Reading a binder against phosphoglycerate mutase, one edit at a time

The target is phosphoglycerate mutase from Segetibacter, possibly one domain of it, and the binder is a minibinder of 75 residues.

Target sequence: MHTTVILVRHAEKDTVGGNDPVLSAVGNKRAARLQETLKEYKPDAFYSTNFKRTKETLLPWAKAAGKEIQVYDPATQTSLADLFKTQQGKTLVVVGHSNTIPQLVNLITGTNQYQQLPDTEYSKIFIVTIPNVGSPDVKVLTF

Starting binder sequence: MRAADMTTERLREELDYRLDGVGVAAVRGFTRAELERLLELFEELEARGAELMPARAAIAERLRRVRRERRRRSQ

Predicted structure:
């Protein structure tokens, strides 16, 4: 029995709306593409930081799954990583930011392998598999 | 949490995720709360002598200008 954690940066945001804009049209298409790309997964929980751009990246998928989006604080990612390690048999989906998502992957895996994503990089999916015994595995997909 | 109580690493981290995807042109649309929090973070980093990348320095300068302009209008 293992835990699966799917981690992505928020999709493209609108250029208007201050510091908390909604997704752009391109961003909304990317949110739909995320769901389609990962349609074989059956998420048990959805986690987002408290920004419109991160929540909207998950919203179509969370709605289709009949699940609420749980809000987390990026300042508490060590605790979040620890929580995820206890979720045996679950599939968890996390949306955050270009700096915090690679950091969370590193926290889950106990490594320093992943760097902050470039500003233009919206296409990476990190899929982390956490076994009961042994080292976590990371798969990186493009969508 | 107050910027003065945070590590330099934590200050940089919060700036980075708050400003993820945000350029200098967006600053005029910030709420008062957003503007004041970002300036709190920038000013603490500067007080510690922390270097800012040019793009971050430009945002900090723009934030200060907007704050000055808004304060004059409230007078």
């Amino acid at each position: 029995m293992h835990t699966t954690v799917i981690l992505v940066r928020h999709a493209e945001k609108d250029t208007v709306g201050g510091n908390d804009p909604v997704l752009s049209a391109v961003g909304n298409k990317r949110a739909a593409r995320l769901q389609e790309t990962l349609k074989e997964y059956k998420p048990d929980a959805f986690y987002s930081t408290n920004f419109k751009r991160t929540k909207e990246t998950l919203l179509p998928w969370a709605k289709a799954a009949g699940k609420e989006i749980q809000v987390y604080d990026p300042a508490t990612q060590t605790s979040l990583a620890d929580l995820f390690k206890t979720q045996q048999g679950k599939t968890l989906v996390v949306v955050g930011h270009s700096n915090t998502i690679p950091q969370l992957v590193n926290l889950i895996t106990g490594t320093n392998q992943y760097q902050q994503l470039p500003d233009t990089e919206y296409s990476k999916i990190f899929i982390v598999t956490i076994p009961n015994v042994g080292s976590p595995d990371v798969k990186v997909l493009t969508f | 949490m107050r910027a003065a109580d945070m590590t330099t690493e934590r200050l940089r981290e919060e700036l980075d995720y708050r400003l993820d995807g945000v350029g200098v042109a967006a600053v005029r649309g910030f709420t008062r709360a957003e503007l004041e929090r970002l300036l709190e973070l920038f000013e603490e980093l500067e007080a510690r002598g922390a270097e800012l990348m040019p793009a971050r320095a430009a945002i900090a300068e723009r934030l200060r200008r907007v704050r000055r302009e808004r304060r004059r209008r409230s007078q």

Every structure and every binding outcome described here is computed by a prediction model; none is measured.

The site on the target combines a polar pocket with a flexible-looking rim. Arg9, His10, His97 and Ser98 line the pocket, and Arg9 and His10 belong to the catalytic motif typical of this enzyme family. A loop running from Lys13 to Asp20 forms one side, while Asn99, Thr100 and Gln103 lie along a nearby helix. In the starting model, the binder's helix 1 offers Glu13, Asp16 and Tyr17 to the target, the loop after it places Asp20 in the pocket, and Phe30 and Glu34 meet the target's Asn19. Each mutant below is compared with the parent sequence, meaning the best design so far.

1. How would you characterise the impact of E34Q, on the binder's helix 3, on the bound state? The bound state is predicted to be destabilised. In the parent sequence, Glu34 rests against the target's Asn19. The mutant gives no pose clear enough to show what Gln34 does instead, so the contacts leave the result unexplained. Glu34 stays.

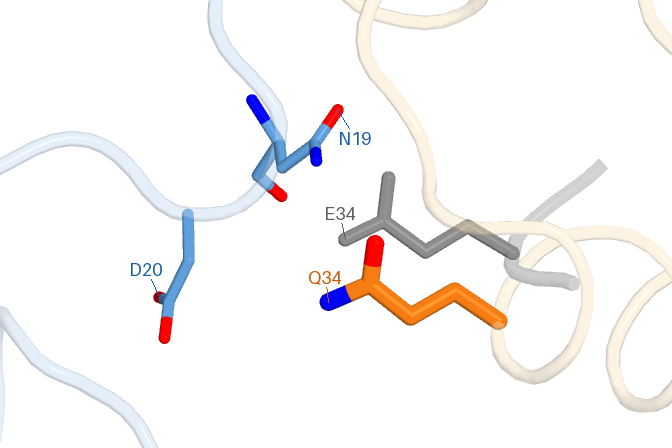
Close-up of E34Q, with the old side chain gray, the new one orange, and the target's Asn19 and Asp20 blue. Here and below, any dashes link polar atoms that lie close in one sampled model; some don't hold up in repeat predictions, and the text doesn't count them.

2. Does the E13F variant, edited on helix 1, still hold onto the target as well as before? No, it is predicted to hold on less well. Glu13 hydrogen-bonds to the target's Gln103, and its backbone does the same with Asn99. Phe cannot replace the side chain's hydrogen bond, which may be the cost, though the model settles on no reliable pose for the mutant. The parent sequence is unchanged.

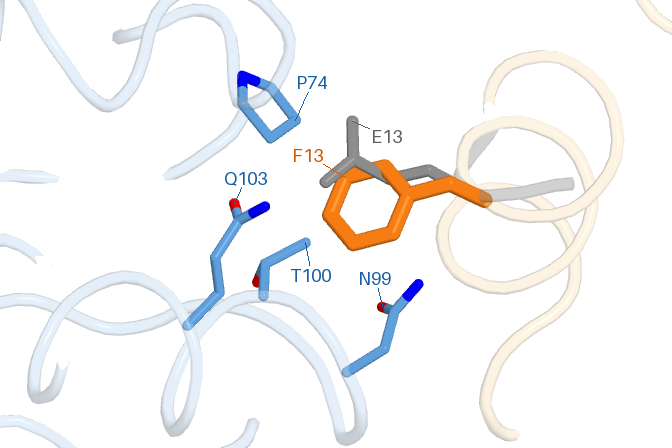
Close-up of E13F, with the target's Pro74, Asn99, Thr100 and Gln103.

3. Could L38D, on helix 3, give the binder a tighter hold on the target? Yes, a tighter hold is predicted. Leu38 makes no steady contact with the target, whereas Asp38 hydrogen-bonds to the target's Asn19. A polar side chain probably suits this polar neighbour better than a greasy one. The edit is carried forward, so the parent sequence now has Asp38.

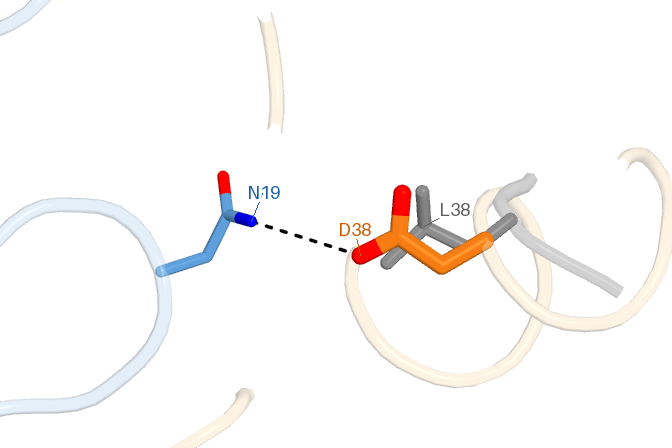
Close-up of L38D, with the target's Asn19.

4. If it isn't too much trouble, could you let me know whether D20K, in the loop after helix 1, is likely to hurt the interaction with the target? Yes, the prediction is that it hurts it badly. Asp20 forms a salt bridge with the target's Arg9 and hydrogen-bonds around His10, His97 and Ser98. Lys reverses the charge, so it would likely repel Arg9. The mutant has no dependable pose, and Asp20 stays.

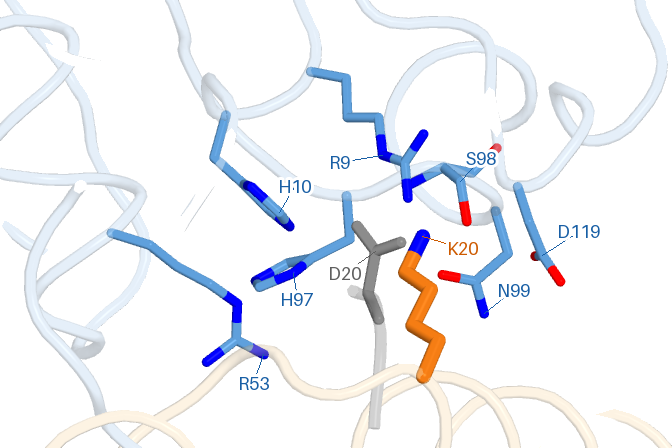
Close-up of D20K, the variant laid onto the earlier design's pose, with the target's Arg9, His10, Arg53, His97, Ser98, Asn99 and Asp119.

5. How would you characterise the impact of G21D, in the same loop, on the bound state? The bound state is predicted to be destabilised. The backbone of residue 21 keeps its hydrogen bond to the target's Lys13, and Asp21 adds contact with Lys13 and a hydrogen bond to Tyr122. Meanwhile, Asp16 loses its contact with Asn99, and the backbones of Tyr17 and Arg18 lose hydrogen bonds to His97 and Asn19. The new side chain may shift its neighbours. Gly21 stays.

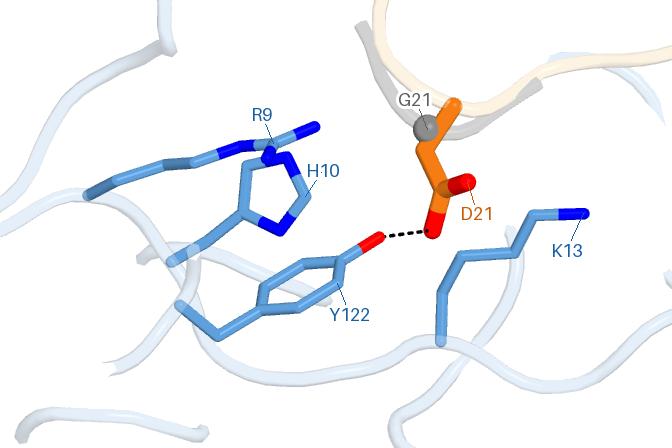
Close-up of G21D, with the target's Arg9, His10, Lys13 and Tyr122.

6. Does the D16Q variant, edited on helix 1, still hold onto the target as well as before? No, it is predicted to hold on far less well. Asp16 lies against the target's Asn99. Gln is longer and lacks the negative charge, but with no trustworthy pose for the mutant, the contacts don't say which difference matters. Asp16 stays.

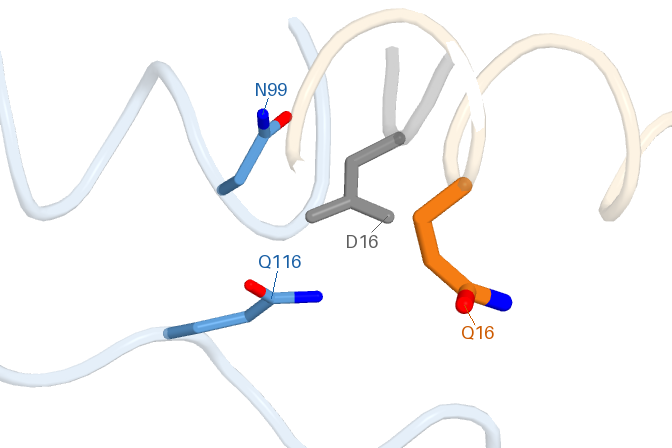
Close-up of D16Q, the variant laid onto the earlier design's pose, with the target's Asn99 and Gln116.

7. Could E34Q, tried again now that Asp38 is present, give the binder a tighter hold on the target? Yes, a tighter hold is predicted. Glu34 hydrogen-bonds to the backbone of the target's Asn19; Gln34 still touches Asn19 and hydrogen-bonds to it. Arg10 and Val22 of the binder gain contacts with Ala75 and Asn19, while Arg18 loses a backbone hydrogen bond to Asn19. The contacts don't settle why this edit fares differently beside Asp38 than beside Leu38. Gln34 joins the parent sequence.

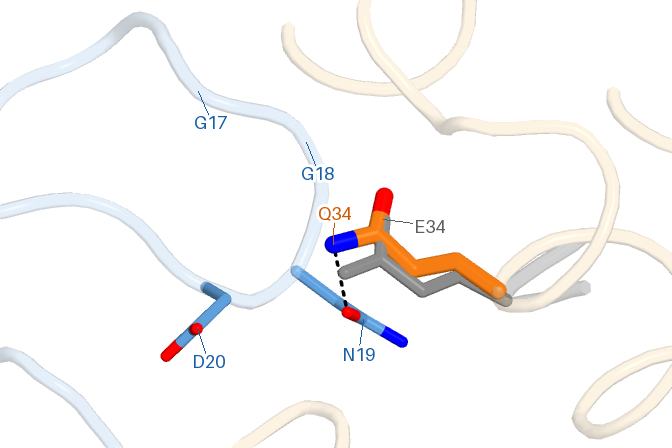
Close-up of E34Q, with the target's Gly17, Gly18, Asn19 and Asp20.

8. If it isn't too much trouble, could you let me know whether E13F, G23S, R28G and G29F together are likely to hurt the interaction with the target? No, they are predicted to help. Phe13, on helix 1, gives up Glu13's side-chain hydrogen bond to Gln103 but lies against Asn99, Thr100 and Gln103. On helix 2, Phe29 covers Thr15, Val16 and Gly17, where Gly29 offered almost nothing. Ser23, in the loop, only grazes Lys13, and position 28 on helix 2 has no steady contact before or after. The added aromatic surface may help, but no single edit can take the credit. All four are carried forward.

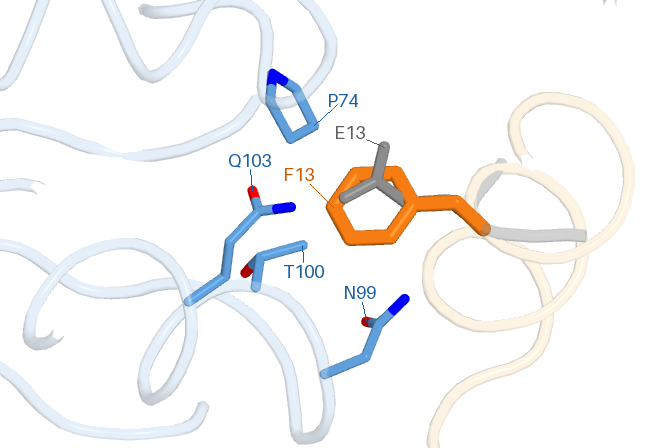
Close-up of E13F from this set of edits, with the target's Pro74, Asn99, Thr100 and Gln103.

9. How would you characterise the impact of G21V, in the loop after helix 1, on the bound state? The bound state is predicted to be strongly destabilised. Gly21 uses its backbone to hydrogen-bond to the target's Lys13. The mutant's pose is too uncertain to read, but Val, like Asp before it, adds a side chain where Gly has none, and the loop may not accommodate one. Gly21 stays.

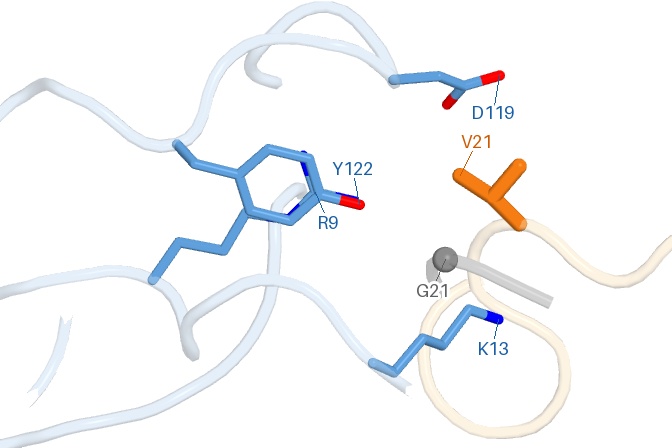
Close-up of G21V, with the target's Arg9, Lys13, Asp119 and Tyr122.

10. Does the T31D variant, edited in the loop before helix 3, still hold onto the target as well as before? No, it is predicted to hold on far less well. Thr31 has no steady contact with the target, and the mutant yields no clear pose. The contacts therefore don't explain the drop, and Thr31 stays.

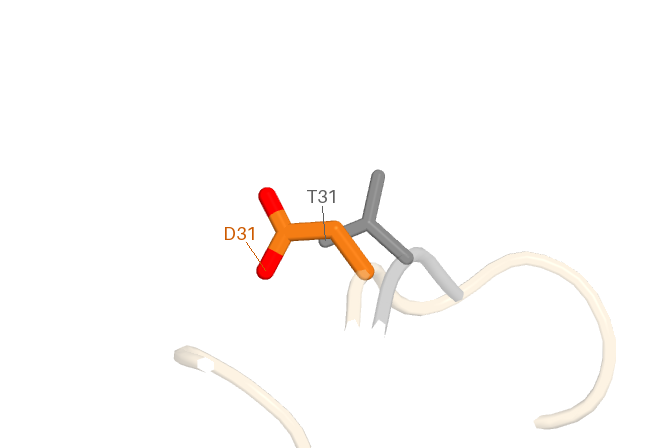
Close-up of T31D, where no target residue is close enough to be drawn.

11. Could Y17F, on helix 1, give the binder a tighter hold on the target? No, a looser hold is predicted. Phe17 keeps the ring's contacts with the target's Phe51, Pro74, His97 and Thr100, adds Ala75, and retains the backbone hydrogen bonds to Arg53 and His97. Only the hydroxyl is gone, and the listed contacts don't show what it contributes. Tyr17 stays.

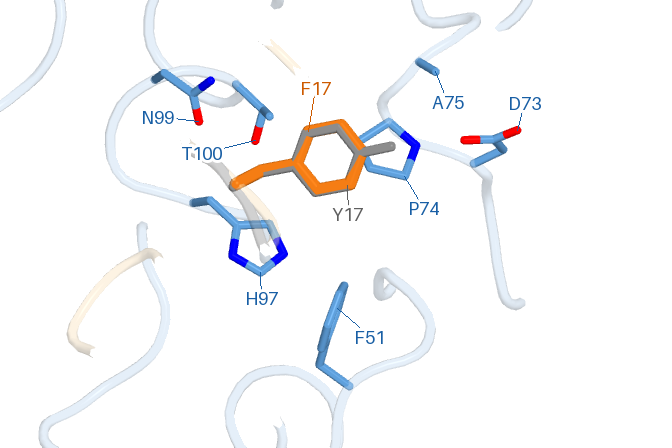
Close-up of Y17F, with the target's Phe51, Asp73, Pro74, Ala75, His97, Asn99 and Thr100.

12. If it isn't too much trouble, could you let me know whether V22D, in the loop after helix 1, is likely to hurt the interaction with the target? Yes, the prediction is that it hurts it badly. Val22 leans on the target's Asn19; Asp22 instead forms a salt bridge with Lys13. Nearby, the backbones of Asp20 and Gly21 lose their hydrogen bonds to His10 and Lys13. The new salt bridge apparently doesn't repay that disturbance. Val22 stays.

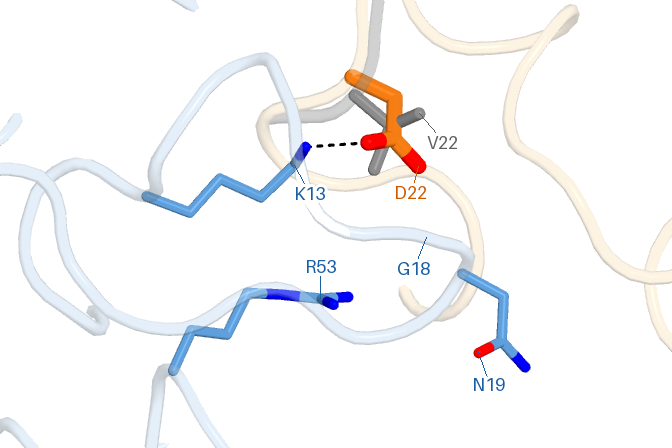
Close-up of V22D, with the target's Lys13, Gly18, Asn19 and Arg53.

13. How would you characterise the impact of A26L, on helix 2, on the bound state? The bound state is predicted to be strongly destabilised. Ala26 sits lightly beside the target's Thr15 and Gly18. Leu is bulkier and may crowd this spot, although the mutant has no firm pose to confirm it. Ala26 stays.

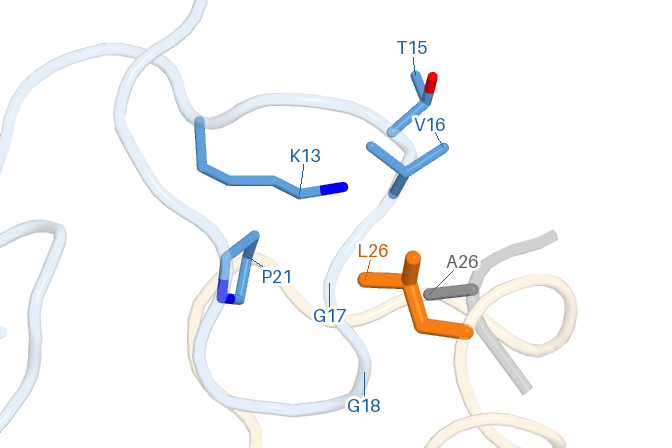
Close-up of A26L, with the target's Lys13, Thr15, Val16, Gly17, Gly18 and Pro21.

14. Does the variant with F13A, S23A, Q34D and D38Y still hold onto the target as well as before? No, it is predicted to hold on far less well. Ala13 keeps only the backbone hydrogen bond to Asn99, losing the ring's contacts. Ala23 still just grazes Lys13. Asp34 stays with Asn19 but loses Gln34's hydrogen bond to the backbone of Gly17, and Tyr38 still hydrogen-bonds to Asn19. Phe29 also loses Val16 and Gly17. Lost contact area may contribute, but the edits can't be separated. None is kept.

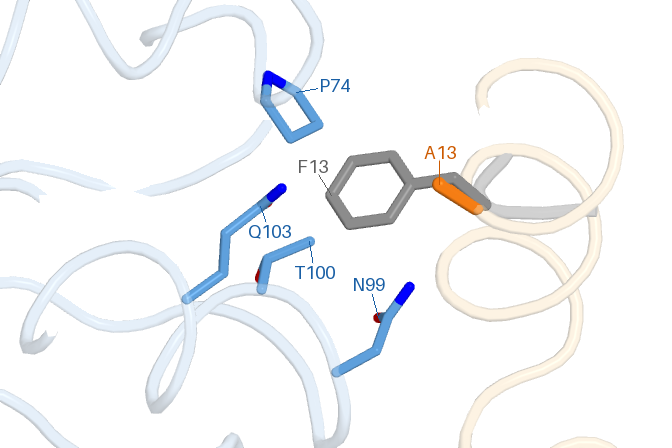
Close-up of F13A from this set of edits, with the target's Pro74, Asn99, Thr100 and Gln103.

15. Could V27A, on helix 2, give the binder a tighter hold on the target? Yes, a tighter hold is predicted. Neither Val27 nor Ala27 has steady contact with the target, and Val22 even loses its contact with Asn19. The interface doesn't explain the gain. Ala27 joins the parent sequence.

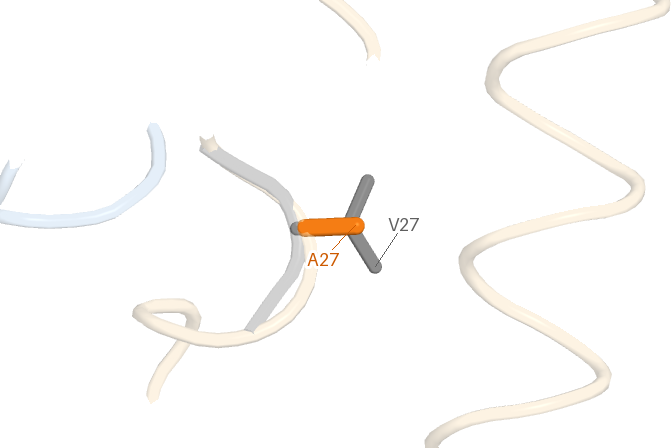
Close-up of V27A, where no target residue is close enough to be drawn.

16. If it isn't too much trouble, could you let me know whether D20S, in the loop after helix 1, is likely to hurt the interaction with the target? Yes, the prediction is that it hurts it badly. Ser20 hydrogen-bonds to the target's Asp119 and, through its backbone, to Lys13, but the salt bridge with Arg9 and the contacts with His10, His97 and Ser98 disappear. Ser carries no charge to pair with Arg9, a likely reason for the loss. Asp20 stays.

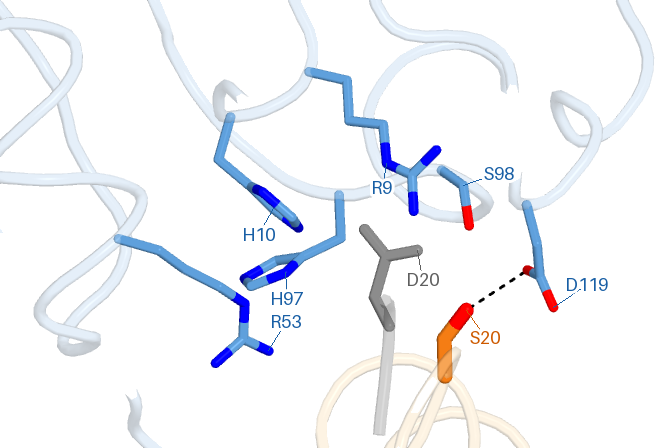
Close-up of D20S, with the target's Arg9, His10, Arg53, His97, Ser98 and Asp119.

17. How would you characterise the impact of Q34Y, on helix 3, on the bound state? The bound state is predicted to be strongly destabilised. Gln34 hydrogen-bonds to Asn19 and to the backbone of Gly17 on the target. Tyr34 touches Asn19 and Phe51 but makes neither hydrogen bond, and Phe29 loses Thr15 and Val16. Aromatic contact seems a poor exchange for the amide here. Gln34 stays.

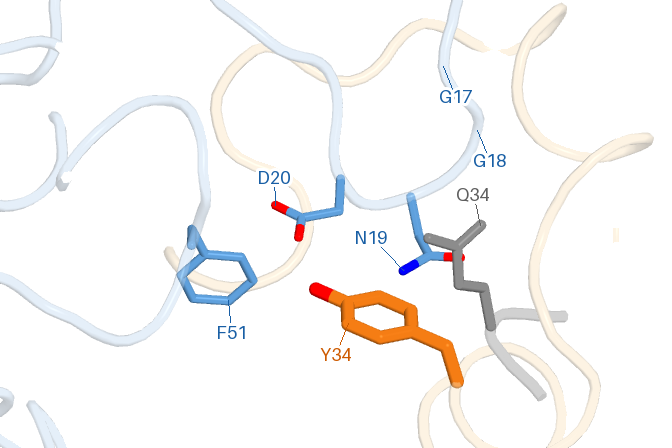
Close-up of Q34Y, with the target's Gly17, Gly18, Asn19, Asp20 and Phe51.

18. Does the Q34N variant, edited at the same position, still hold onto the target as well as before? No, it is predicted to hold on far less well. Asn34 has the same amide group and still hydrogen-bonds to Asn19, but it loses the link to Gly17's backbone, and Phe29 loses its contact with Thr15. The shorter side chain may not reach both partners. Gln34 stays.

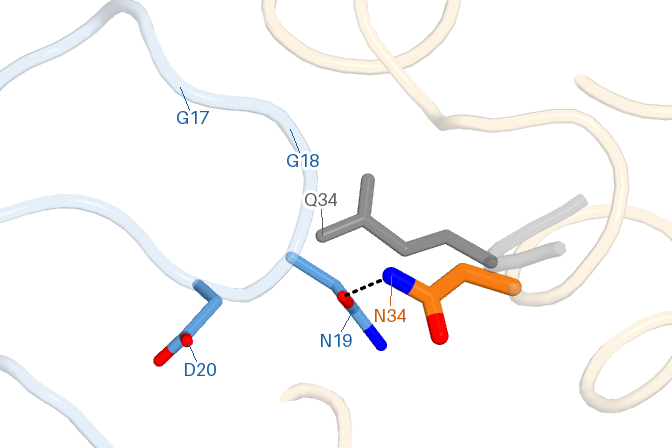
Close-up of Q34N, with the target's Gly17, Gly18, Asn19 and Asp20.

The overall best is therefore the parent sequence formed at V27A, which also carries L38D, E34Q, E13F, G23S, R28G and G29F. It is predicted to bind far better than the starting design.

Final binder sequence: MRAADMTTERLRFELDYRLDGVSVAAAGFFTRAQLERDLELFEELEARGAELMPARAAIAERLRRVRRERRRRSQ

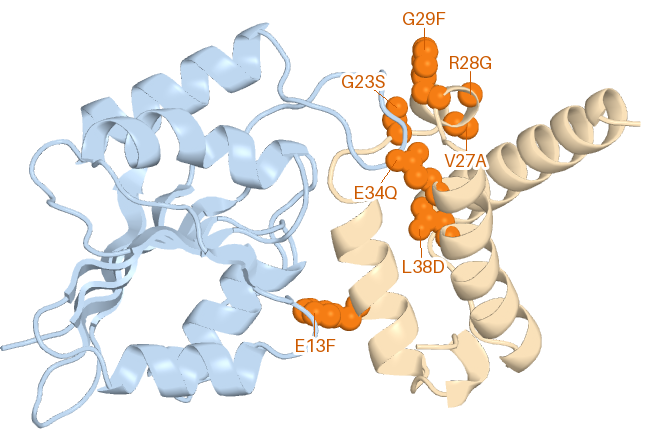
The whole final complex, with the target pale blue, the binder pale orange, and the side chains that differ from the start shown as orange spheres.

What does this target want from a binder? The predictions favor a negative charge at binder position 20, where Asp meets the target's Arg9 among His10, His97 and Ser98; both a reversed charge and a neutral Ser fare far worse. They favor Gly at 21, since both side chains tried there do worse. On helix 1, they favor keeping Asp16 beside Asn99 and the full Tyr at 17, hydroxyl included.

Around the target's Asn19, they favor polar side chains on helix 3: Asp at 38, and Gln at 34 once Asp38 is there. At 34, length appears to matter as well as polarity, since Asn falls well short. Phe at 13 and 29 looks useful against the target's helix and loop, but with doubt: those gains arrive together, and E13F alone does worse in the starting design.

What to avoid is acid at 22 or 31 and bulk at 26. The gain from Ala27, away from the interface, is a reminder that contacts alone don't account for every prediction.